# Mutating a nanobody against a polymerase beta nucleotidyltransferase domain-containing protein

The target was a polymerase beta nucleotidyltransferase domain-containing protein from unclassified Candidatus Margulisiibacteriota.

Target sequence: MTRQQYLEIIKNKIKKYNVLSVYIFGSYAKGTDQENSDIDLLMILDDDQQTEQVVNALSIELFPREYPIDILAYTRNQIKSKLKWNTFFQSIKKEGILIYGQDVIRVD

Starting nanobody, numbered sequentially along the chain: QVQLVESGGGLVQAGGSLRLSCAASGFTSPILIMAWYRQAPGKEREWVAAITSLVGSIKYADSVKGRFTISRDNAKNTVYLQMNSLKPEDTAVYYCYVESSNSYWGQGTQVTVSA

Predicted complex (target, then binder):
């Protein structure tokens, strides 16, 4: 299975969790990814969702891994502060690729 | 230092039961998944069962559904595999697997099911 095919599977499984948006970041988003590079995902959830519960449910649904996956998850309120002050999250705002939902990190 | 210690393997007749344990220690990052894999002679290692650390979501391979039960004791960072109705095709080395900031493997414990 190719990484692109695996990403389509991930996108389909994300739908049932009713998340606001999902971005891919890291080497894939920069175009420097290699065959066994991690799939790095940033999930933005509604403020009333439990981020840990969604991450755990998605993680077990994607087990076993076809490719290594890192999942970061934040509610909309949680990510606002990180986007203002944290250079790691600012790099995701610049380079992240929206793969599901609405673009909530590049809006006013 | 991360350590995974499996125990509970052995020789059992078909139809019998065994319970495997894997005690995890030395983790500085939160554990996300604890799982069991197995590898039979001449075959690739395959996953058997997995459980998440927070809510205890569980997944089984089709070949073991209804016969095997995974569980964990969060206070002890220990995962268990209760294996019932064992068949000769369950004969394998069983490996504990833990996913946190990295992936970690135990040394394995032999399970042998005689006809």
């Amino acid at each position: 299975m190719t990484r692109q095919q695996y990403l389509e599977i991930i996108k389909n499984k994300i739908k049932k969790y009713n998340v606001l948006s999902v971005y891919i970041f890291g080497s894939y988003a920069k175009g420097t990814d290699q065959e066994n590079s991690d799939i790095d995902l940033l999930m933005i959830l509604d403020d009333d969702q439990q981020t840990e519960q969604v991450v755990n449910a998605l993680s077990i649904e994607l087990f076993p891994r076809e490719y290594p996956i890192d999942i970061l998850a934040y509610t909309r309120n949680q990510i606002k502060s990180k986007l203002k002050w944290n250079t790691f999250f600012q790099s995701i705002k610049k380079e992240g690729i929206l793969i599901y939902g609405q673009d909530v990190i590049r809006v006013d | 230092q991360v350590q995974l210690v499996e125990s509970g393997g052995g020789l059992v007749q078909a139809g019998g039961s065994l319970r495997l344990s894997c005690a995890a220690s030395g983790f500085t990052s939160p554990i996300l998944i604890m799982a069991w894999y197995r590898q039979a002679p001449g075959k690739e290692r395959e996953w058997v069962a997995a459980i998440t650390s927070l809510v205890g979501s569980i997944k089984y391979a089709d070949s073991v559904k209804g016969r095997f039960t995974i569980s964990r004791d969060n206070a002890k960072n220990t995962v268990y595999l209760q294996m019932n109705s064992l068949k000769p095709e369950d004969t394998a080395v069983y490996y504990c697997y833990v996913e946190s900031s990295n992936s970690y493997w135990g040394q394995g414990t032999q399970v042998t099911v005689s006809a």

All structures and binding outcomes here were computed, and none was measured.

## Mutant 1: L to R at position 54, E to Y at position 99

Binder L54 in CDR2 had rested against target E52, while E99 in CDR3 formed a salt bridge with target R65. These mutations appeared to impair predicted binding, and the parent sequence was kept. The model could not place the mutant reliably. Tyrosine lacks the charge that paired with R65, although R54 may also have contributed.

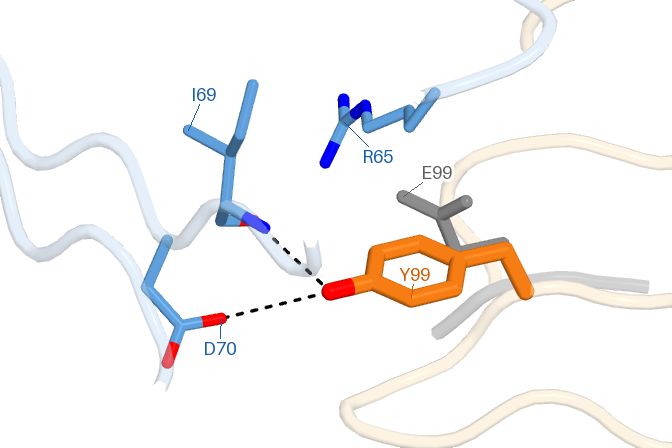
E to Y at position 99 near target R65, I69 and D70, with the old side chain gray, the new one orange and target residues blue. Here and below, any dashes link polar atoms that lie close in one sampled model; the discussion ignores those that don't recur across predictions.

## Mutant 2: L to P at position 54, N to G at position 102

Binder L54 touched target E52, whereas N102 in CDR3 made no lasting contact. Our model suggested that the pair enhanced recognition of the target, so this became the parent sequence. P54 only grazed target E52 and N56, G102 stayed clear, and binder L32 and I33 lost target S59. These contacts did not explain the gain, though proline may have stiffened CDR2.

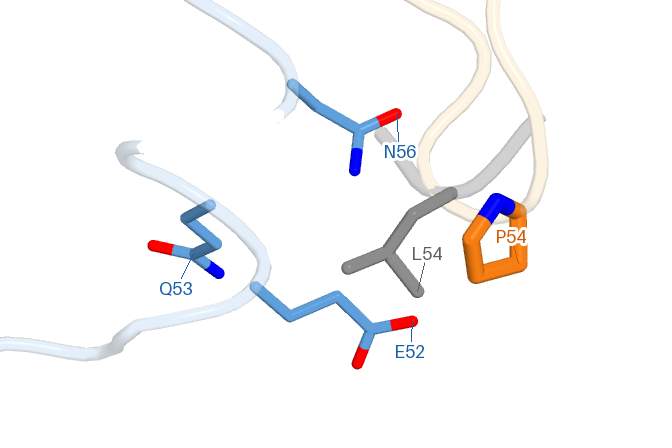
L to P at position 54, with target E52, Q53 and N56.

## Mutant 3: I to E at position 33, A to L at position 35

Both CDR1 residues had lain against target F63. With the mutations in place, predicted binding fell sharply, and they were dropped. No dependable binding mode emerged. A charge beside the aromatic ring, crowding by leucine, or both could have been responsible.

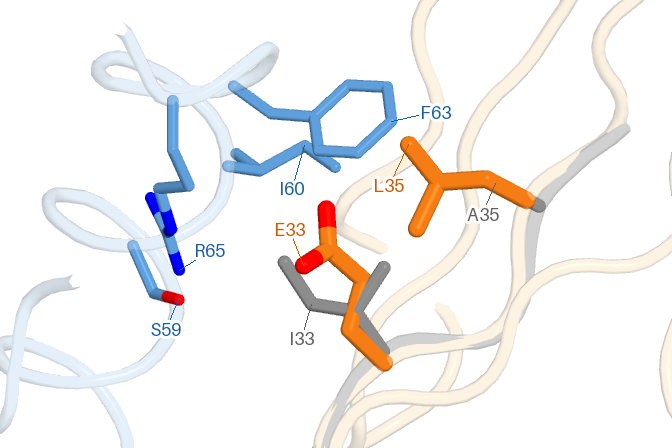
I to E at position 33 and A to L at position 35, overlaid on the parent pose with target S59, I60, F63 and R65.

## Mutant 4: A to F at position 35, S to T at position 53, S to R at position 57

Binder A35 contacted target F63, while in CDR2, S53 brushed target N56 and S57 met target I60. The combination appeared to impair modelled binding severely and was discarded. The complex was too uncertain to interpret, but phenylalanine may have filled space that target F63 needed.

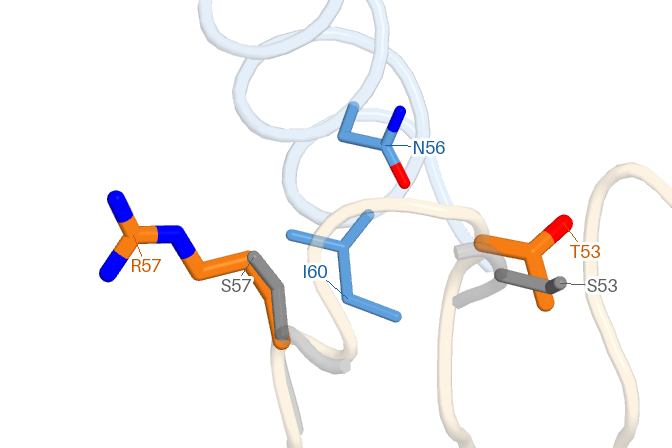
S to R at position 57 and S to T at position 53, overlaid on the parent pose with target N56 and I60.

## Mutant 5: A to I at position 50, S to A at position 53

In CDR2, A50 had adjoined target F63 and S53 lightly touched target N56. Our model suggested that these mutations greatly hindered recognition, so the parent sequence stood. The mutant found no convincing orientation. Since S53 had contributed little contact, crowding of F63 by the branched isoleucine seemed the likelier cause.

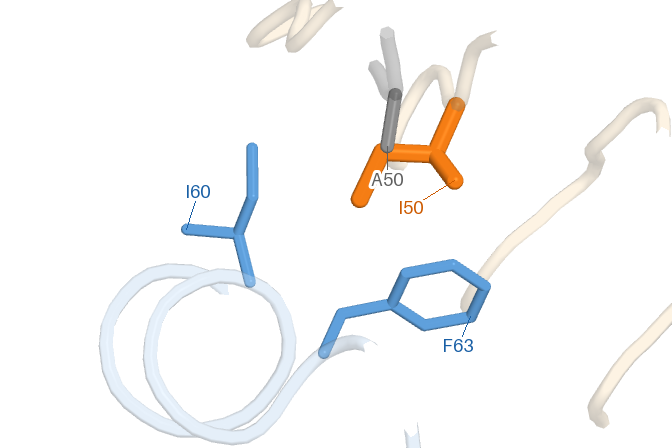
A to I at position 50, with target I60 and F63.

## Mutant 6: S to L at position 53, V to Q at position 55

Binder S53 skimmed target N56, and V55 in CDR2 lay across E52, Q53 and N56 of the target helix. With both mutations in place, predicted binding rose, giving a new parent sequence. L53 made no persistent contact and Q55 touched only N56, but binder S57 gained a hydrogen bond to N56. A small loop adjustment favoring that bond may have outweighed the lost packing.

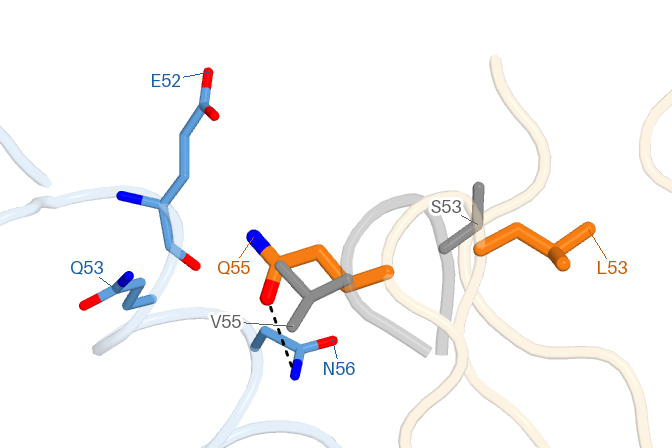
V to Q at position 55 and S to L at position 53, with target E52, Q53 and N56.

## Mutant 7: T to P at position 52, S to D at position 57

Binder T52 and S57, both in CDR2, each hydrogen-bonded to target N56 and contacted target I60. The mutations appeared to impair predicted binding heavily and were not kept. The binding geometry was unresolved. Proline removed a hydroxyl and could have distorted the loop, while aspartate probably suited nonpolar I60 poorly.

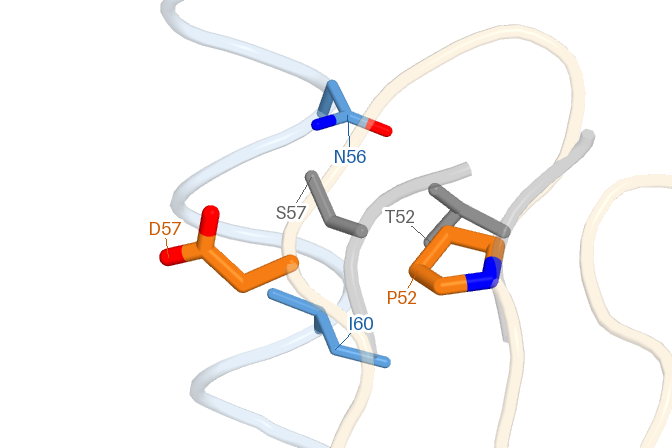
T to P at position 52 and S to D at position 57, overlaid on the parent pose with target N56 and I60.

## Mutant 8: A to I at position 35, S to T at position 57, Y to T at position 97

Binder A35 and Y97 (CDR3) flanked target F63, while S57 engaged target N56 and I60. Our model suggested that the set strongly hindered recognition, and it was rejected. No trustworthy complex resulted. Enlarging position 35 while removing the ring at 97 may have spoiled the pocket for F63.

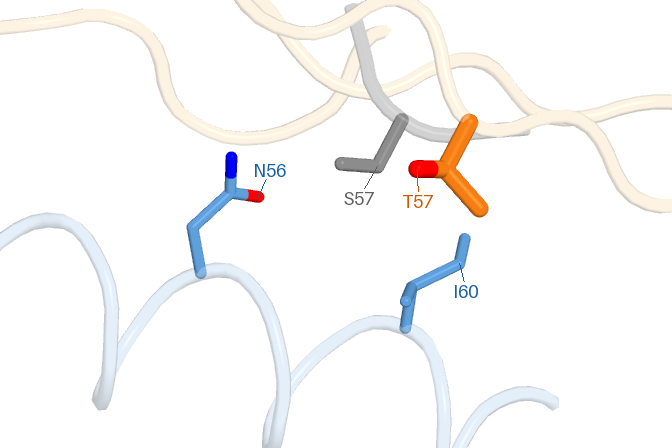
S to T at position 57, with target N56 and I60.

## Mutant 9: I to N at position 33, T to Q at position 52

Binder I33 had touched target F63, and T52 sat against target N56 and I60, hydrogen-bonding to N56. With these mutations in place, predicted binding fell steeply, leaving the parent sequence unchanged. The model settled on no clear arrangement. Asparagine offered F63 less nonpolar surface, and glutamine may have been too long to reproduce threonine's bond.

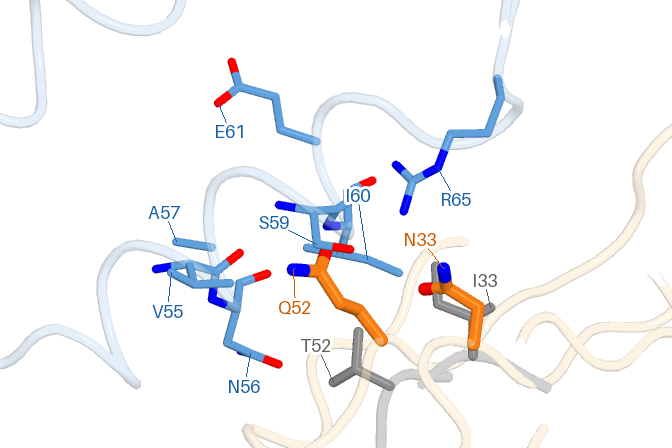
T to Q at position 52 and I to N at position 33, overlaid on the parent pose with target residues including N56, S59 and I60.

## Mutant 10: Q to H at position 55, Y to L at position 97

Binder Q55 leaned on target N56, and Y97 on target F63. The pair appeared to impair modelled binding and was set aside. H55 reached target Q53 and N56, L97 still met F63, and binder L32 regained target S59. The added contacts did not account for the decline; leucine may have partnered F63 less well than an aromatic ring.

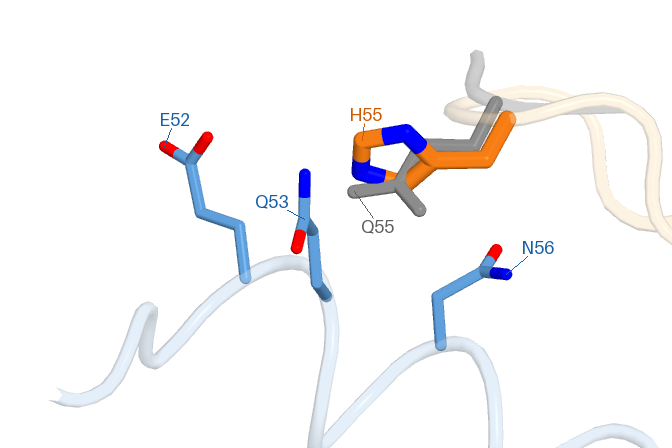
Q to H at position 55, with target E52, Q53 and N56.

## Mutant 11: T to L at position 52, Q to V at position 55

Binder T52 hydrogen-bonded to target N56 and touched N56 and I60, while Q55 touched N56. Our model suggested that these mutations hindered recognition, so neither was carried forward. L52 and V55 preserved the packing, but the hydrogen bonds to N56 from both position 52 and binder S57 disappeared. Leaving that target amide without its partners was a plausible cause.

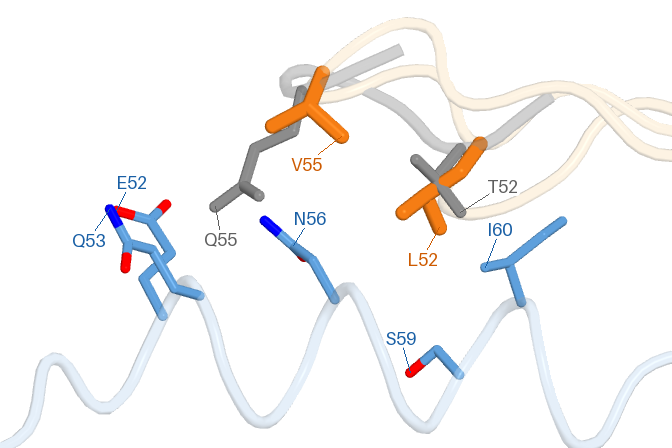
T to L at position 52 and Q to V at position 55, with target E52, Q53, N56, S59 and I60.

## Mutant 12: L to H at position 53, Q to V at position 55, S to L at position 57

Binder L53 had no stable contact, Q55 met target N56, and S57 hydrogen-bonded to N56 beside target I60. With all three mutations in place, predicted binding rose, and this became the parent sequence.

H53 and V55 formed backbone hydrogen bonds to N56. V55 also covered target E52, Q53 and N56, and L57 spread over target N56, A57 and I60. Binder P54 settled against E52, and L32 and I33 recovered target S59. The loop probably gained nonpolar contact while still satisfying N56, though no single mutation could be credited.

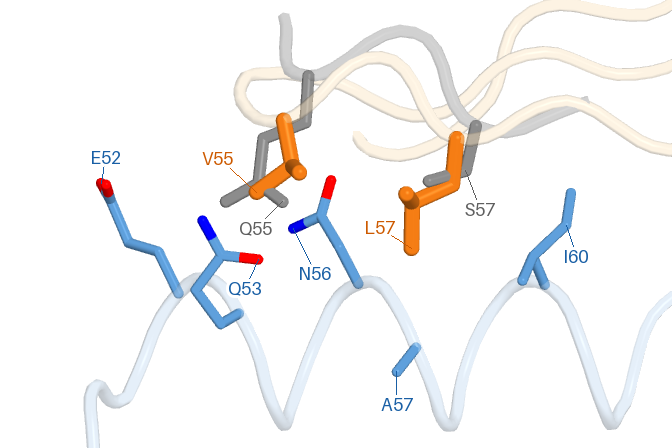
Q to V at position 55 and S to L at position 57, with target E52, Q53, N56, A57 and I60.

## Mutant 13: L to Y at position 32, V to N at position 55

Binder L32 in CDR1 rested on target S59. V55 spanned target E52, Q53 and N56, with a backbone hydrogen bond to N56. The mutations appeared to impair predicted binding greatly and were abandoned. Y32 had no consistent contact, and N55 retained only packing against N56. Binder K59 lost its bond to the target I60 backbone, although E99 gained packing against target R65. The binder probably sat less snugly along the helix.

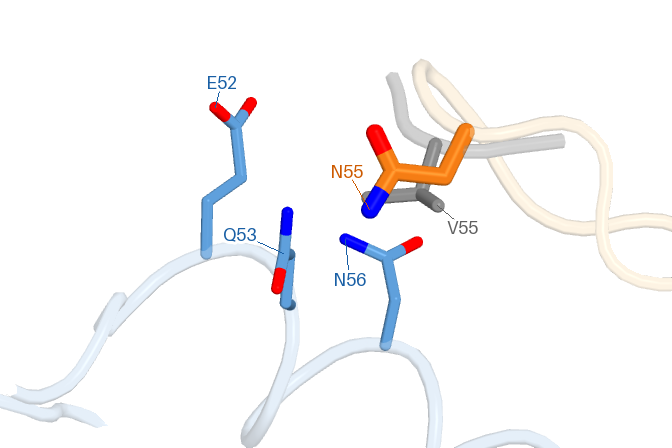
V to N at position 55, with target E52, Q53 and N56.

## Mutant 14: V to A at position 55, K to G at position 59

Binder V55 covered target E52, Q53 and N56. K59 in CDR2 lay against target I60 and hydrogen-bonded to the backbone of I60, E61 and F63. Our model suggested that the pair severely hindered recognition, and the parent sequence was retained.

A55 touched only N56, and G59 scarcely reached I60. Binder L32 and I33 lost target S59, and T52 lost its bond to N56. Lysine's positive amine had probably anchored the exposed carbonyls at the helix end, which glycine could not do.

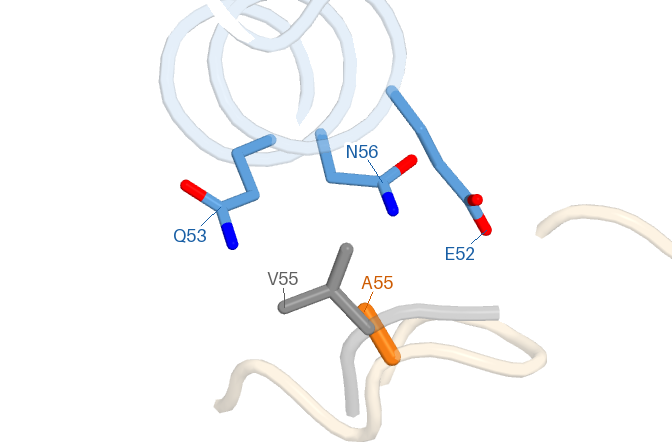
V to A at position 55, with target E52, Q53 and N56.

## Mutant 15: A to Y at position 35, A to I at position 50, G to N at position 56

Binder A35 and A50 bordered target F63, and G56 in CDR2 just reached target N56. With these mutations in place, predicted binding fell drastically, and they were discarded. The mutant could not be positioned with confidence. The larger side chains may have shut F63 out, and losing glycine could have strained the turn.

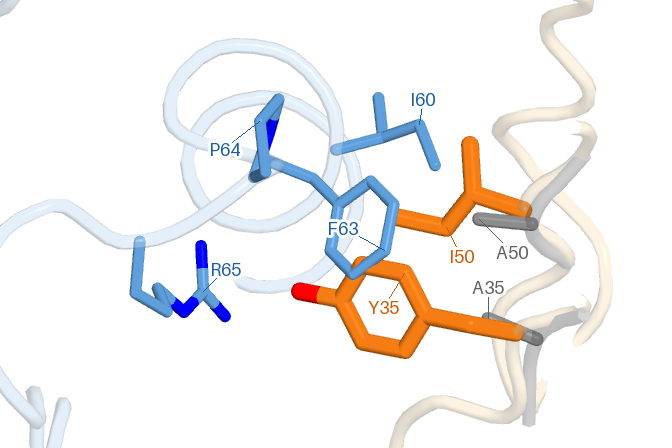
A to Y at position 35 and A to I at position 50, overlaid on the parent pose with target I60, F63, P64 and R65.

## Mutant 16: A to F at position 35, E to Q at position 99

Binder A35 touched target F63, and E99 paired with target R65. The mutations appeared to impair modelled binding severely and were not adopted. No reliable complex was obtained. Phenylalanine probably crowded F63, while neutral glutamine could not form the salt bridge.

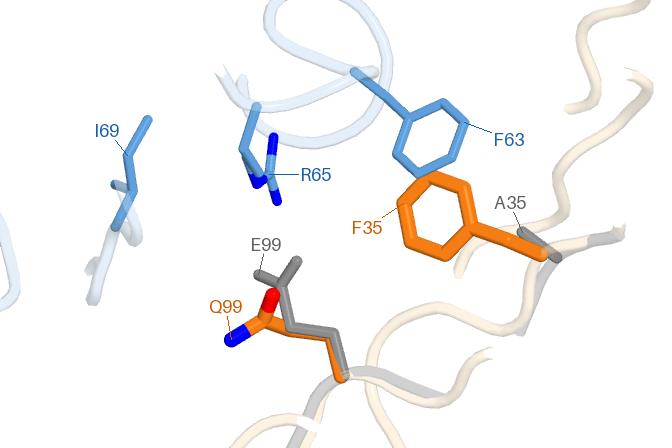
E to Q at position 99 and A to F at position 35, overlaid on the parent pose with target F63, R65 and I69.

## The resulting design

Mutant 12 was the best overall. Its predicted binding was far better than that of the starting nanobody, with a moderately confident interface. It carried S to H at position 53, L to P at position 54, S to L at position 57 and N to G at position 102.

Final sequence: QVQLVESGGGLVQAGGSLRLSCAASGFTSPILIMAWYRQAPGKEREWVAAITHPVGLIKYADSVKGRFTISRDNAKNTVYLQMNSLKPEDTAVYYCYVESSGSYWGQGTQVTVSA

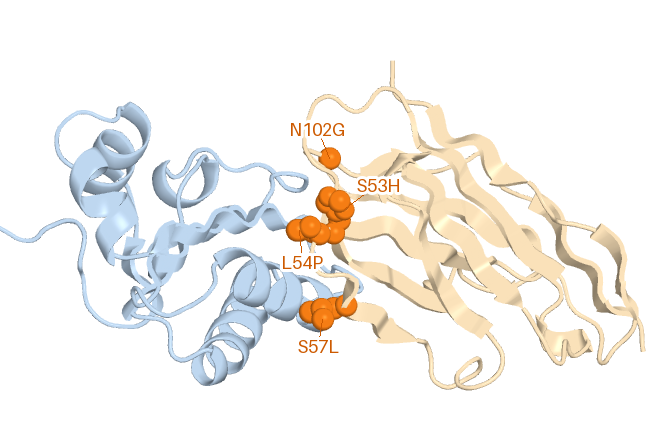
The whole final complex, with the target pale blue, the binder pale orange and side chains that differ from the start as orange spheres.

## What this target wants from a binder

The predictions favored a nonpolar pocket for target F63, built from binder I33, A35, A50, Y97 and the framework residues Y37 and W47, with W47 also meeting target P64. Positions 35 and 50 seemed to need small side chains, since every mutant enlarging either fared far worse.

Along the target helix, they favored hydrogen bonds to N56 from binder T52 and through backbone contacts at 53 and 55, with nonpolar packing from L32, P54, V55 and L57. Binder K59 supplied a positive group for the target backbone at the helix end, and E99 a negative partner for target R65.

The models argued against crowding the F63 pocket, making position 33 polar, or replacing T52, K59 or E99. Because mutations were always combined, these preferences remained inferences.